User: The target is a type II toxin-antitoxin system RelE/ParE family toxin from Pseudomonadota.

Target sequence: MKAGATIWAVRVTNTARDDFRCIIGWSALQFGKRQARIDADTLSAAVQELMAGPTLCGVQARDDIAAGILTLHVARNGRTGRHFVMFQVAQQHRHVIDVLRILHEAMDLPRHMSSFMRDA

Starting binder: SPLPGESPEAYAERLFAGLLLRLIKEAPIGSMVRLEVLPDGSPVYIVRDPDGNIRAYPVVDEDDQ

Structure prediction before any mutation:
């Protein structure tokens, strides 16, 4: 984090919490507890970086999915992984980011985001 | 403490992972987490619940004891 930069608050939606838990649970079943811990660390590091704000390097605008949707791939800063954190800037709060989903890069993003956006 | 060869950034990320897992399990929906710096220069994570309850977690904490 750079000194003097605006610090953003992060909220994790119920759906994104479910995504997190499902990813880690699946990883534990497939690859064991140690790998699941590594995966949790990788996902968490990406969420932590969002506290620097929505314009950090690596953020992609995904208005093709829905207006205001942004993504950040978790494979950054030497970490590996195959997920995106999907987020938006909260409209009713100053400097708040809502983490909406954490999805595997192979998922059909328009379909999964449509289901999530109906419940927002 | 940091692991051998672990950068300060990597150490802080590992501690945040533990905090996030705890928040996912225990925090009310709508809770916000923000990094803040105390007057003495110490960084902390501030968690604010939607009912106004506030909790602070040190960024560099030896909670593996």
């Amino acid at each position: 984090m750079k000194a003097g930069a605006t610090i953003w608050a992060v909220r994790v939606t119920n759906t994104a919490r479910d995504d997190f838990r499902c990813i880690i649970g699946w990883s534990a079943l497939q690859f064991g507890k140690r790998q699941a811990r590594i995966d949790a660390d990788t996902l968490s590091a990406a969420v932590q970086e969002l506290m620097a704000g929505p314009t950090l390097c690596g953020v992609q605008a995904r208005d093709d999915i829905a207006a205001g949707i942004l993504t950040l791939h978790v494979a950054r800063n030497g970490r590996t992984g195959r997920h995106f954190v999907m987020f938006q800037v909260a409209q009713q709060h100053r400097h708040v980011i809502d983490v909406l989903r954490i999805l595997h890069e192979a998922m059909d993003l328009p379909r999964h985001m449509s289901s999530f956006m109906r419940d927002a | 403490s940091p692991l051998p060869g672990e950068s300060p950034e990597a150490y802080a990320e590992r501690l945040f992972a533990g905090l996030l897992l705890r928040l996912i399990k225990e925090a009310p929906i709508g809770s916000m987490v923000r990094l803040e710096v105390l007057p003495d220069g110490s960084p902390v994570y501030i968690v604010r619940d939607p009912d106004g309850n506030i909790r602070a977690y040190p960024v560099v904490d030896e909670d593996d004891q």

Expert: All structures and binding effects here are computed predictions, not laboratory measurements.

User: What does mutating the binder from M to F at position 32 do?

Expert: M32, on the first strand, lies against target A9, R11, H93 and V96. The mutation is predicted to weaken binding, so M32 stays. No reliable bound arrangement emerges; a rigid ring may fit this surface less well than flexible methionine.

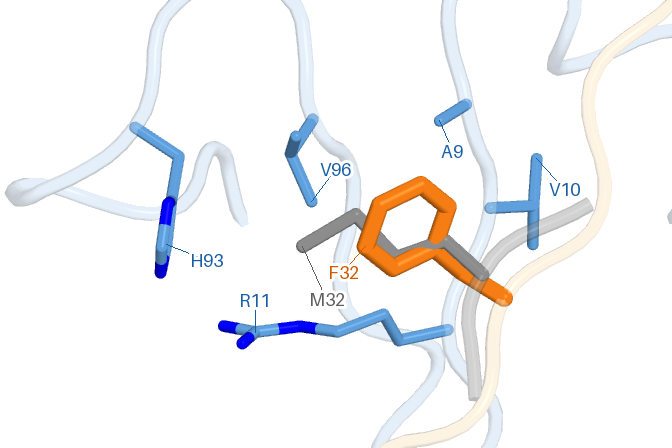
M to F at position 32, with the old side chain gray, the new one orange, and target A9, V10, R11, H93 and V96 blue. These views use one predicted model apiece and draw its polar contacts as dashes; the description keeps to bonds found in a majority of the models.

User: And K to F at position 25?

Expert: K25, on the first helix, has no stable target contact. The calculation strongly favors this variant, making it the best design so far. F25 rests against target R17, F20 and R21, and the binder shifts, losing the salt bridge from its E13 to target R79. Removing a positive charge near two arginines may help, as may the added packing.

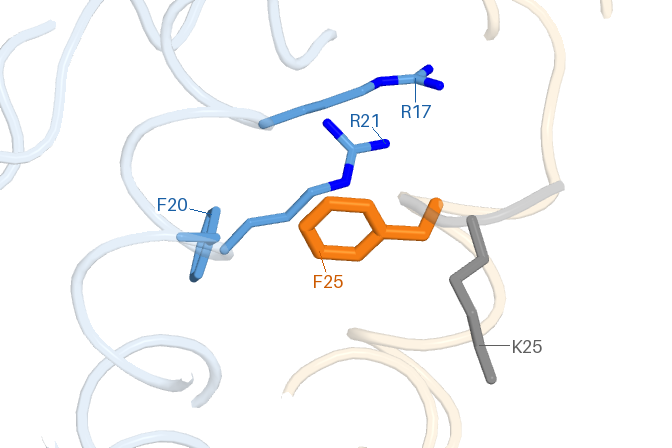
K to F at position 25, beside target R17, F20 and R21.

User: What about V to I at position 33?

Expert: V33, on the first strand, forms a backbone hydrogen bond with target V10 and touches M51. Isoleucine is predicted to strengthen binding greatly and is carried forward. Both contacts persist, while binder A17 gains contacts with target D41, S44 and A45, and binder P8 and E9 lose theirs. The extra carbon may seat the binder better.

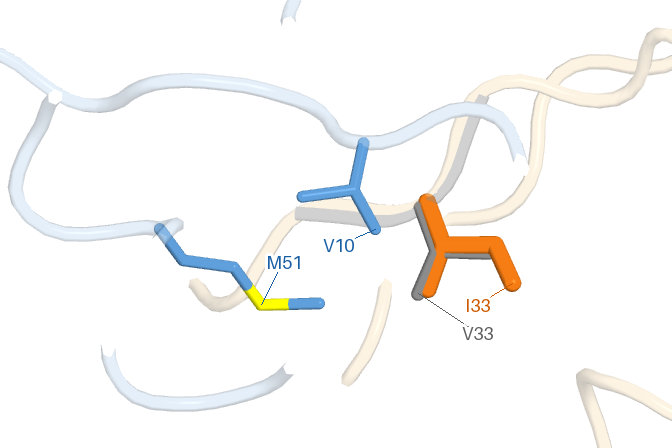
V to I at position 33, with target V10 and M51.

User: And V to I at position 37?

Expert: V37, further along that strand, makes no consistent contact. Predicted binding is essentially unchanged, so valine stays. Isoleucine only grazes target M1, suggesting a peripheral position.

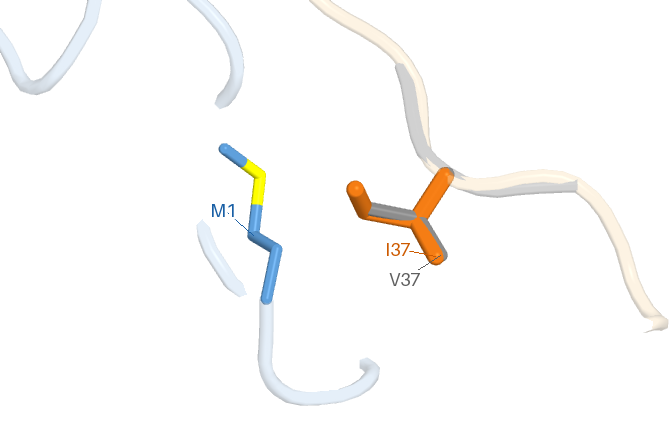
V to I at position 37, near target M1.

User: How does L to V at position 21 fare?

Expert: L21, in the first helix, contacts target F20, A40 and S44, with a backbone hydrogen bond to S44. The calculation disfavors valine, and leucine remains. V21 keeps target F20 and A40 but loses S44, perhaps because a shorter, beta-branched side chain fills this site poorly.

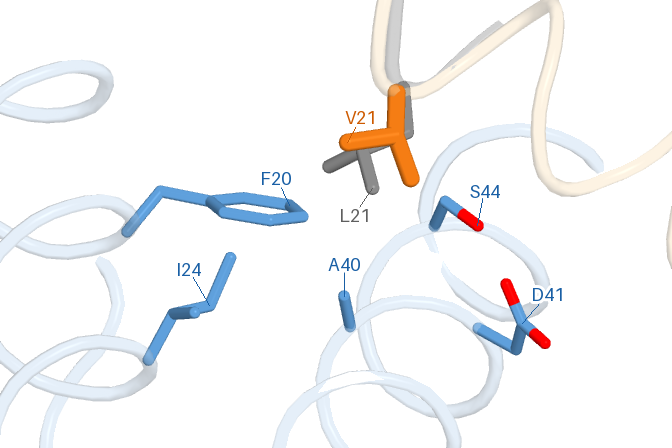
L to V at position 21, among target F20, I24, A40, D41 and S44.

User: What about A to L at position 27?

Expert: A27 sits in a loop and hydrogen-bonds through its backbone to target R17. The calculation rates the two about equally, so alanine stays. Leucine makes the same bond, which probably depends little on the side chain.

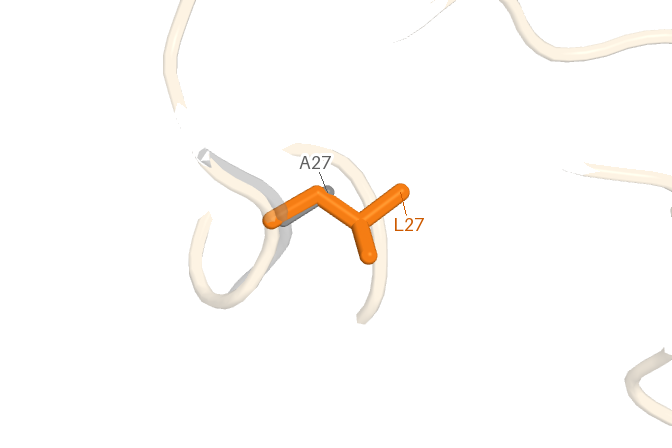
A to L at position 27, with no target residue close enough to show.

User: And Y to R at position 45?

Expert: Y45, on the second strand, leans on target M51. Arginine is predicted to weaken binding sharply and is not kept. The binder can no longer be placed reliably, plausibly because a charged group replaces a ring covering nonpolar surface.

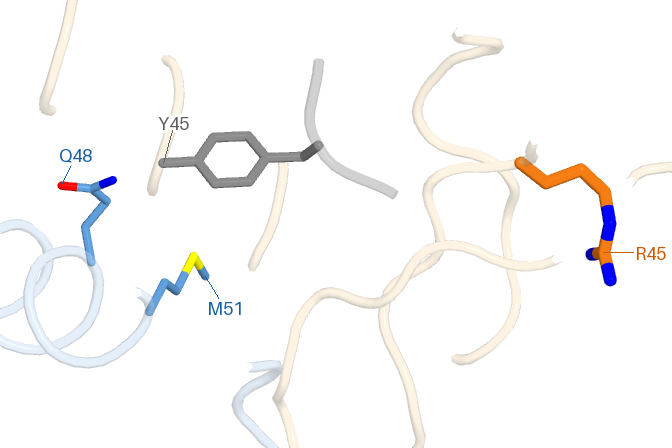
Y to R at position 45, overlaid on the earlier pose beside target Q48 and M51.

User: What happens with I to A at position 24?

Expert: Binder I24, in the first helix, nestles against target V12 and F20. Alanine is strongly disfavored by the calculation, so isoleucine stays. A24 retains target V12 and gains a backbone hydrogen bond to R17, but loses F20. A methyl group probably leaves this hydrophobic site underfilled.

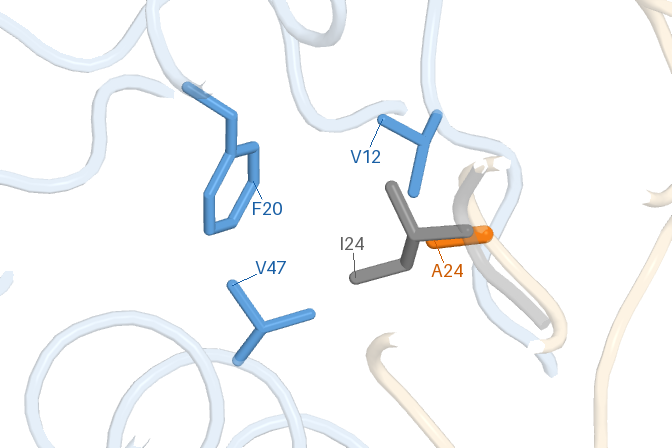
I to A at position 24, with target V12, F20 and V47.

User: And L to Y at position 35?

Expert: L35, on the first strand, only brushes target I7, Q48 and M51. This mutation is predicted to weaken binding and is dropped. Tyrosine presses against target M1, Q48 and M51, but binder A17 loses its contacts with target D41, S44 and A45. The ring may gain local packing by displacing the helix.

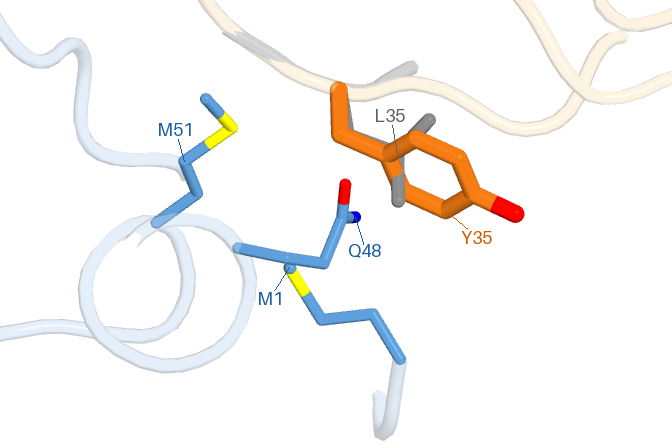
L to Y at position 35, beside target M1, Q48 and M51.

User: What does L to E at position 20 do?

Expert: L20 reaches from the first helix to target V47, Q48 and M51. The calculation heavily disfavors glutamate, so leucine is retained. No dependable complex is predicted; burying a carboxylate against this largely nonpolar patch is probably costly.

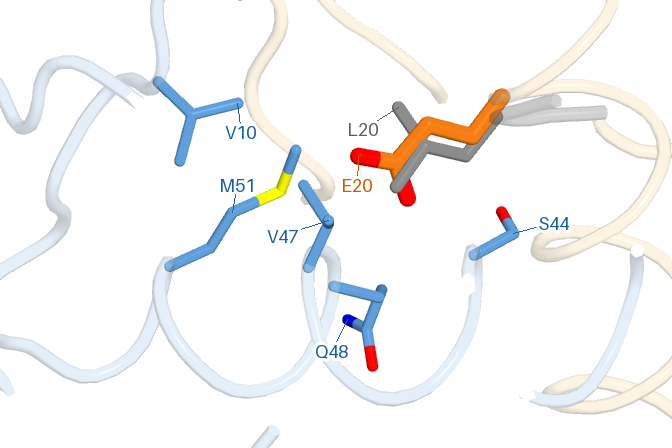
L to E at position 20, overlaid on the earlier pose with target V10, S44, V47, Q48 and M51.

User: Suppose we combine E to R at position 13, S to R at position 31 and M to D at position 32?

Expert: Helix residue E13 skims target R79, loop residue S31 skims target V10 and R11, and binder M32 contacts target R11, H93 and V96. Together the mutations are predicted to weaken binding greatly, and none is kept. The binder shifts: R13 meets target E49, R31 makes a backbone hydrogen bond to target R17, and D32 touches target R11 and T13 and bonds to the N14 backbone. Binder A17 loses its contacts, which may contribute, but no single mutation can be blamed.

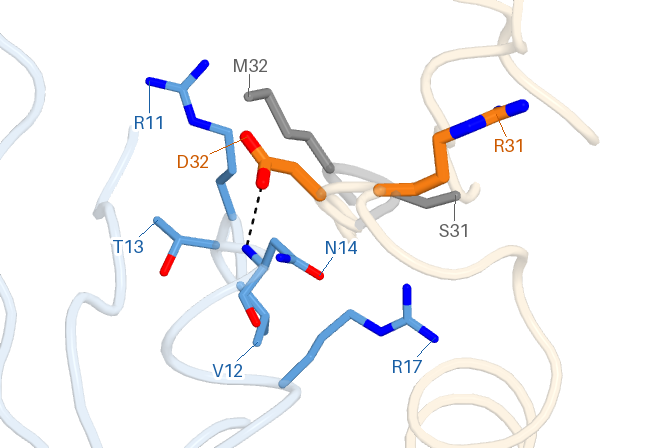
M to D at position 32 and S to R at position 31, with the old binder overlaid on the new pose near target R11, T13, N14 and R17.

User: How about L to M at position 21, A to L at position 27 and L to F at position 35?

Expert: Binder L21 contacts target F20, A40 and S44, the A27 backbone bonds to target R17, and L35 lightly touches target I7, Q48 and M51. The calculation disfavors this set, so it is left behind. M21 trades target S44 for target I24, while positions 27 and 35 keep their contacts. Binder A17 also loses its bond to target S44, so looser helix anchoring may be responsible.

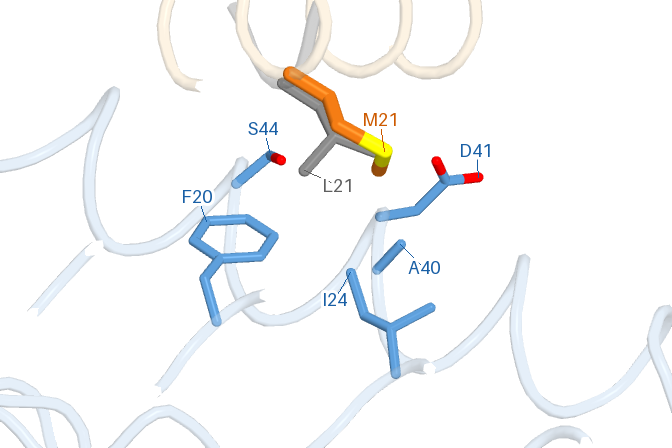
L to M at position 21, among target F20, I24, A40, D41 and S44.

User: And F to E at position 25?

Expert: F25 lies across target R17, F20, R21 and I24. Predicted binding hardly changes, and the best design so far keeps phenylalanine. Glutamate only just reaches target R17. Its charge may offset the lost packing near the arginines, and the earlier gain here may owe much to removing lysine.

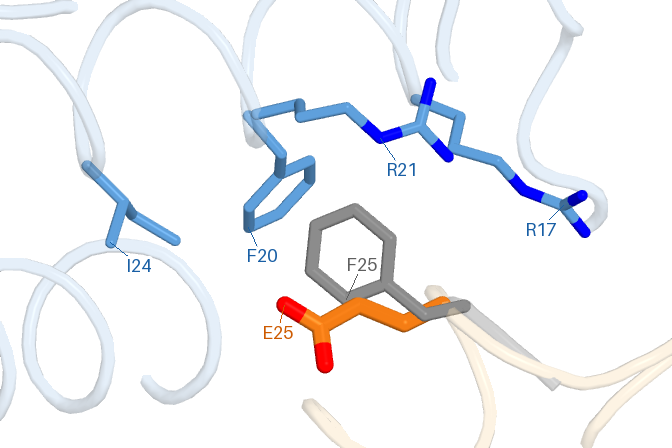
F to E at position 25, with target R17, F20, R21 and I24.

User: What about S to D at position 31?

Expert: S31 has only glancing contact with target V10 and R11. Aspartate is predicted to weaken binding severely, so serine stays. No trustworthy pose results, and those slight contacts do not explain the loss. The loop may tolerate charge poorly here.

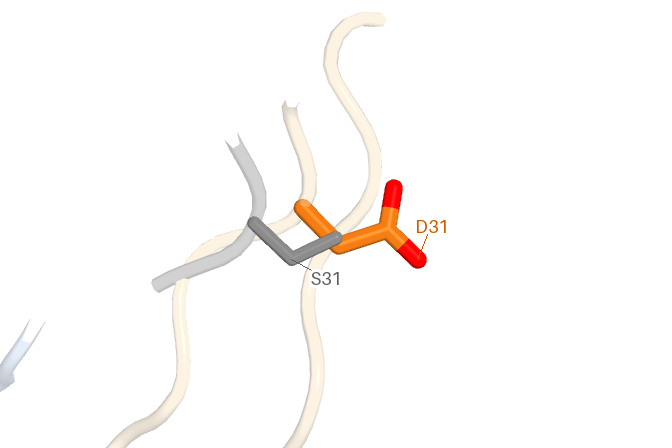
S to D at position 31, overlaid on the earlier pose with no target residue close enough to show.

User: And A to S at position 17, I to V at position 29 and Y to E at position 45?

Expert: Helix residue A17 touches target D41 and A45 and makes a backbone hydrogen bond to S44. Loop residue I29 rests on target N14 and R17, and Y45 on target M51. The calculation strongly disfavors the variant, which is discarded. Its placement is uncertain. Charge at position 45 is a plausible cause, given the arginine result, but the other mutations may contribute.

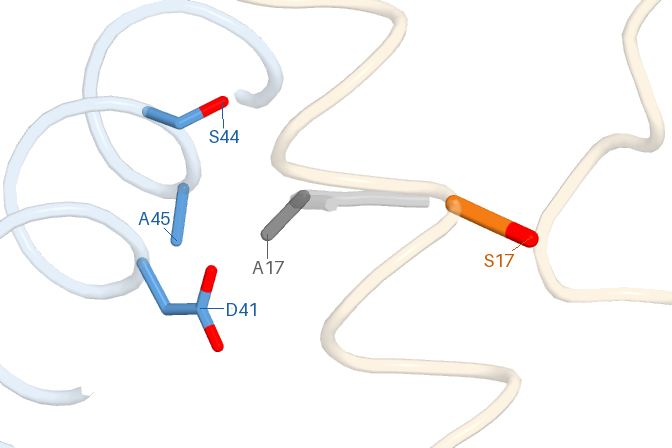
A to S at position 17, overlaid on the earlier pose beside target D41, S44 and A45.

User: What of E to N at position 13, I to K at position 29 and S to E at position 31?

Expert: E13 grazes target R79, I29 contacts target N14 and R17, and S31 grazes target V10 and R11. The combination is predicted to weaken binding and is not adopted. In a shifted pose, K29 forms a salt bridge with target D18 but sits near positive target R21. N13 brushes target Q48 and R79, and E31 brushes target N14. Repulsion and lost packing may outweigh the bridge, though the effects cannot be separated.

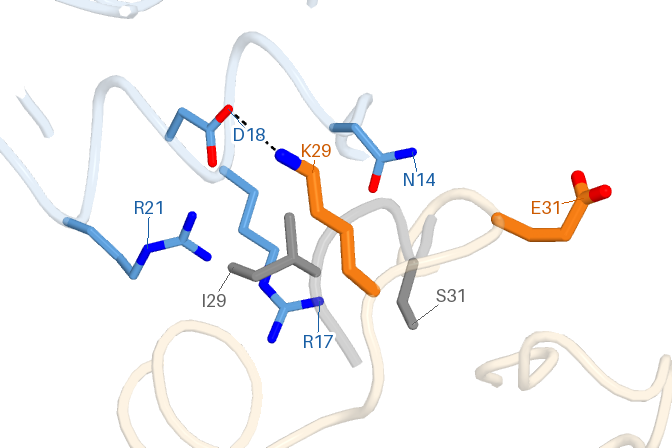
I to K at position 29 and S to E at position 31, with the old binder overlaid on the new pose near target N14, R17, D18 and R21.

User: And F to Y at position 16, L to T at position 19 and A to L at position 27?

Expert: In the best design so far, helix residues F16 and L19 have no lasting target contact, and A27 bonds through its backbone to target R17. The calculation favors this variant, and all three mutations are kept. Y16 settles against target Q48, T19 makes no stable contact, and L27 preserves the bond. Binder I24 gains target R17, while M32 loses target V96. The tyrosine contact may help, and L27 alone is neutral, but no variant isolates the cause.

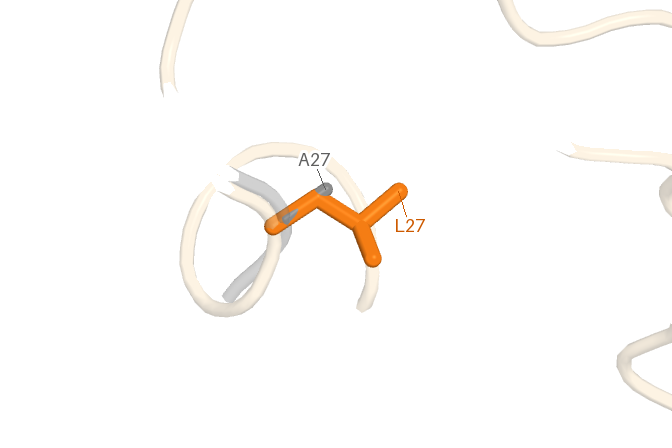
A to L at position 27, with no target residue near enough to draw.

User: Which design is best overall, and what does this target want?

Expert: That last variant is best, and is predicted to bind far more strongly than the start. It carries Y16, T19, F25, L27 and I33.

Final binder: SPLPGESPEAYAERLYAGTLLRLIFELPIGSMIRLEVLPDGSPVYIVRDPDGNIRAYPVVDEDDQ

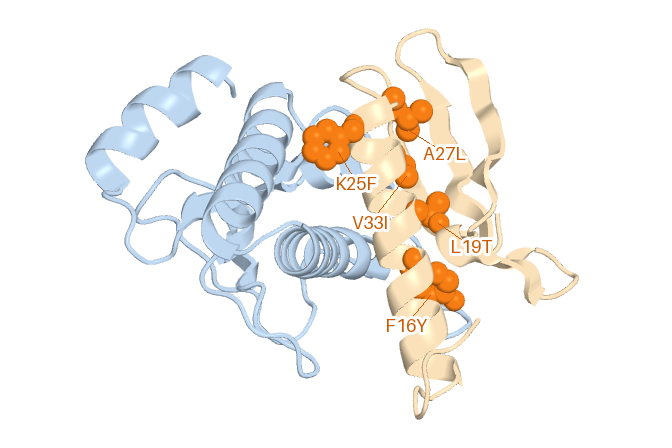
The final complex, with the target pale blue, the binder pale orange and side chains that differ from the start as orange spheres.

The predictions favor a hydrophobic helix face: L20 against target V47, Q48 and M51, L21 and binder I24 around target F20, and small A17 beside target S44 and A45. Position 25, near target R17 and R21, accepts phenylalanine or glutamate, while lysine is disfavored. Y16 is supported only in combination.

On the strands, they favor I33 pairing with the backbone of target V10, flexible M32 over target R11 and H93, and aromatic Y45 on target M51. In the loop, alanine or leucine at position 27 supplies the backbone bond to target R17, which I29 also contacts.

They argue against charge at positions 20 and 45, aspartate at 31, smaller side chains at 21 and 24, and aromatic rings at 32 and 35.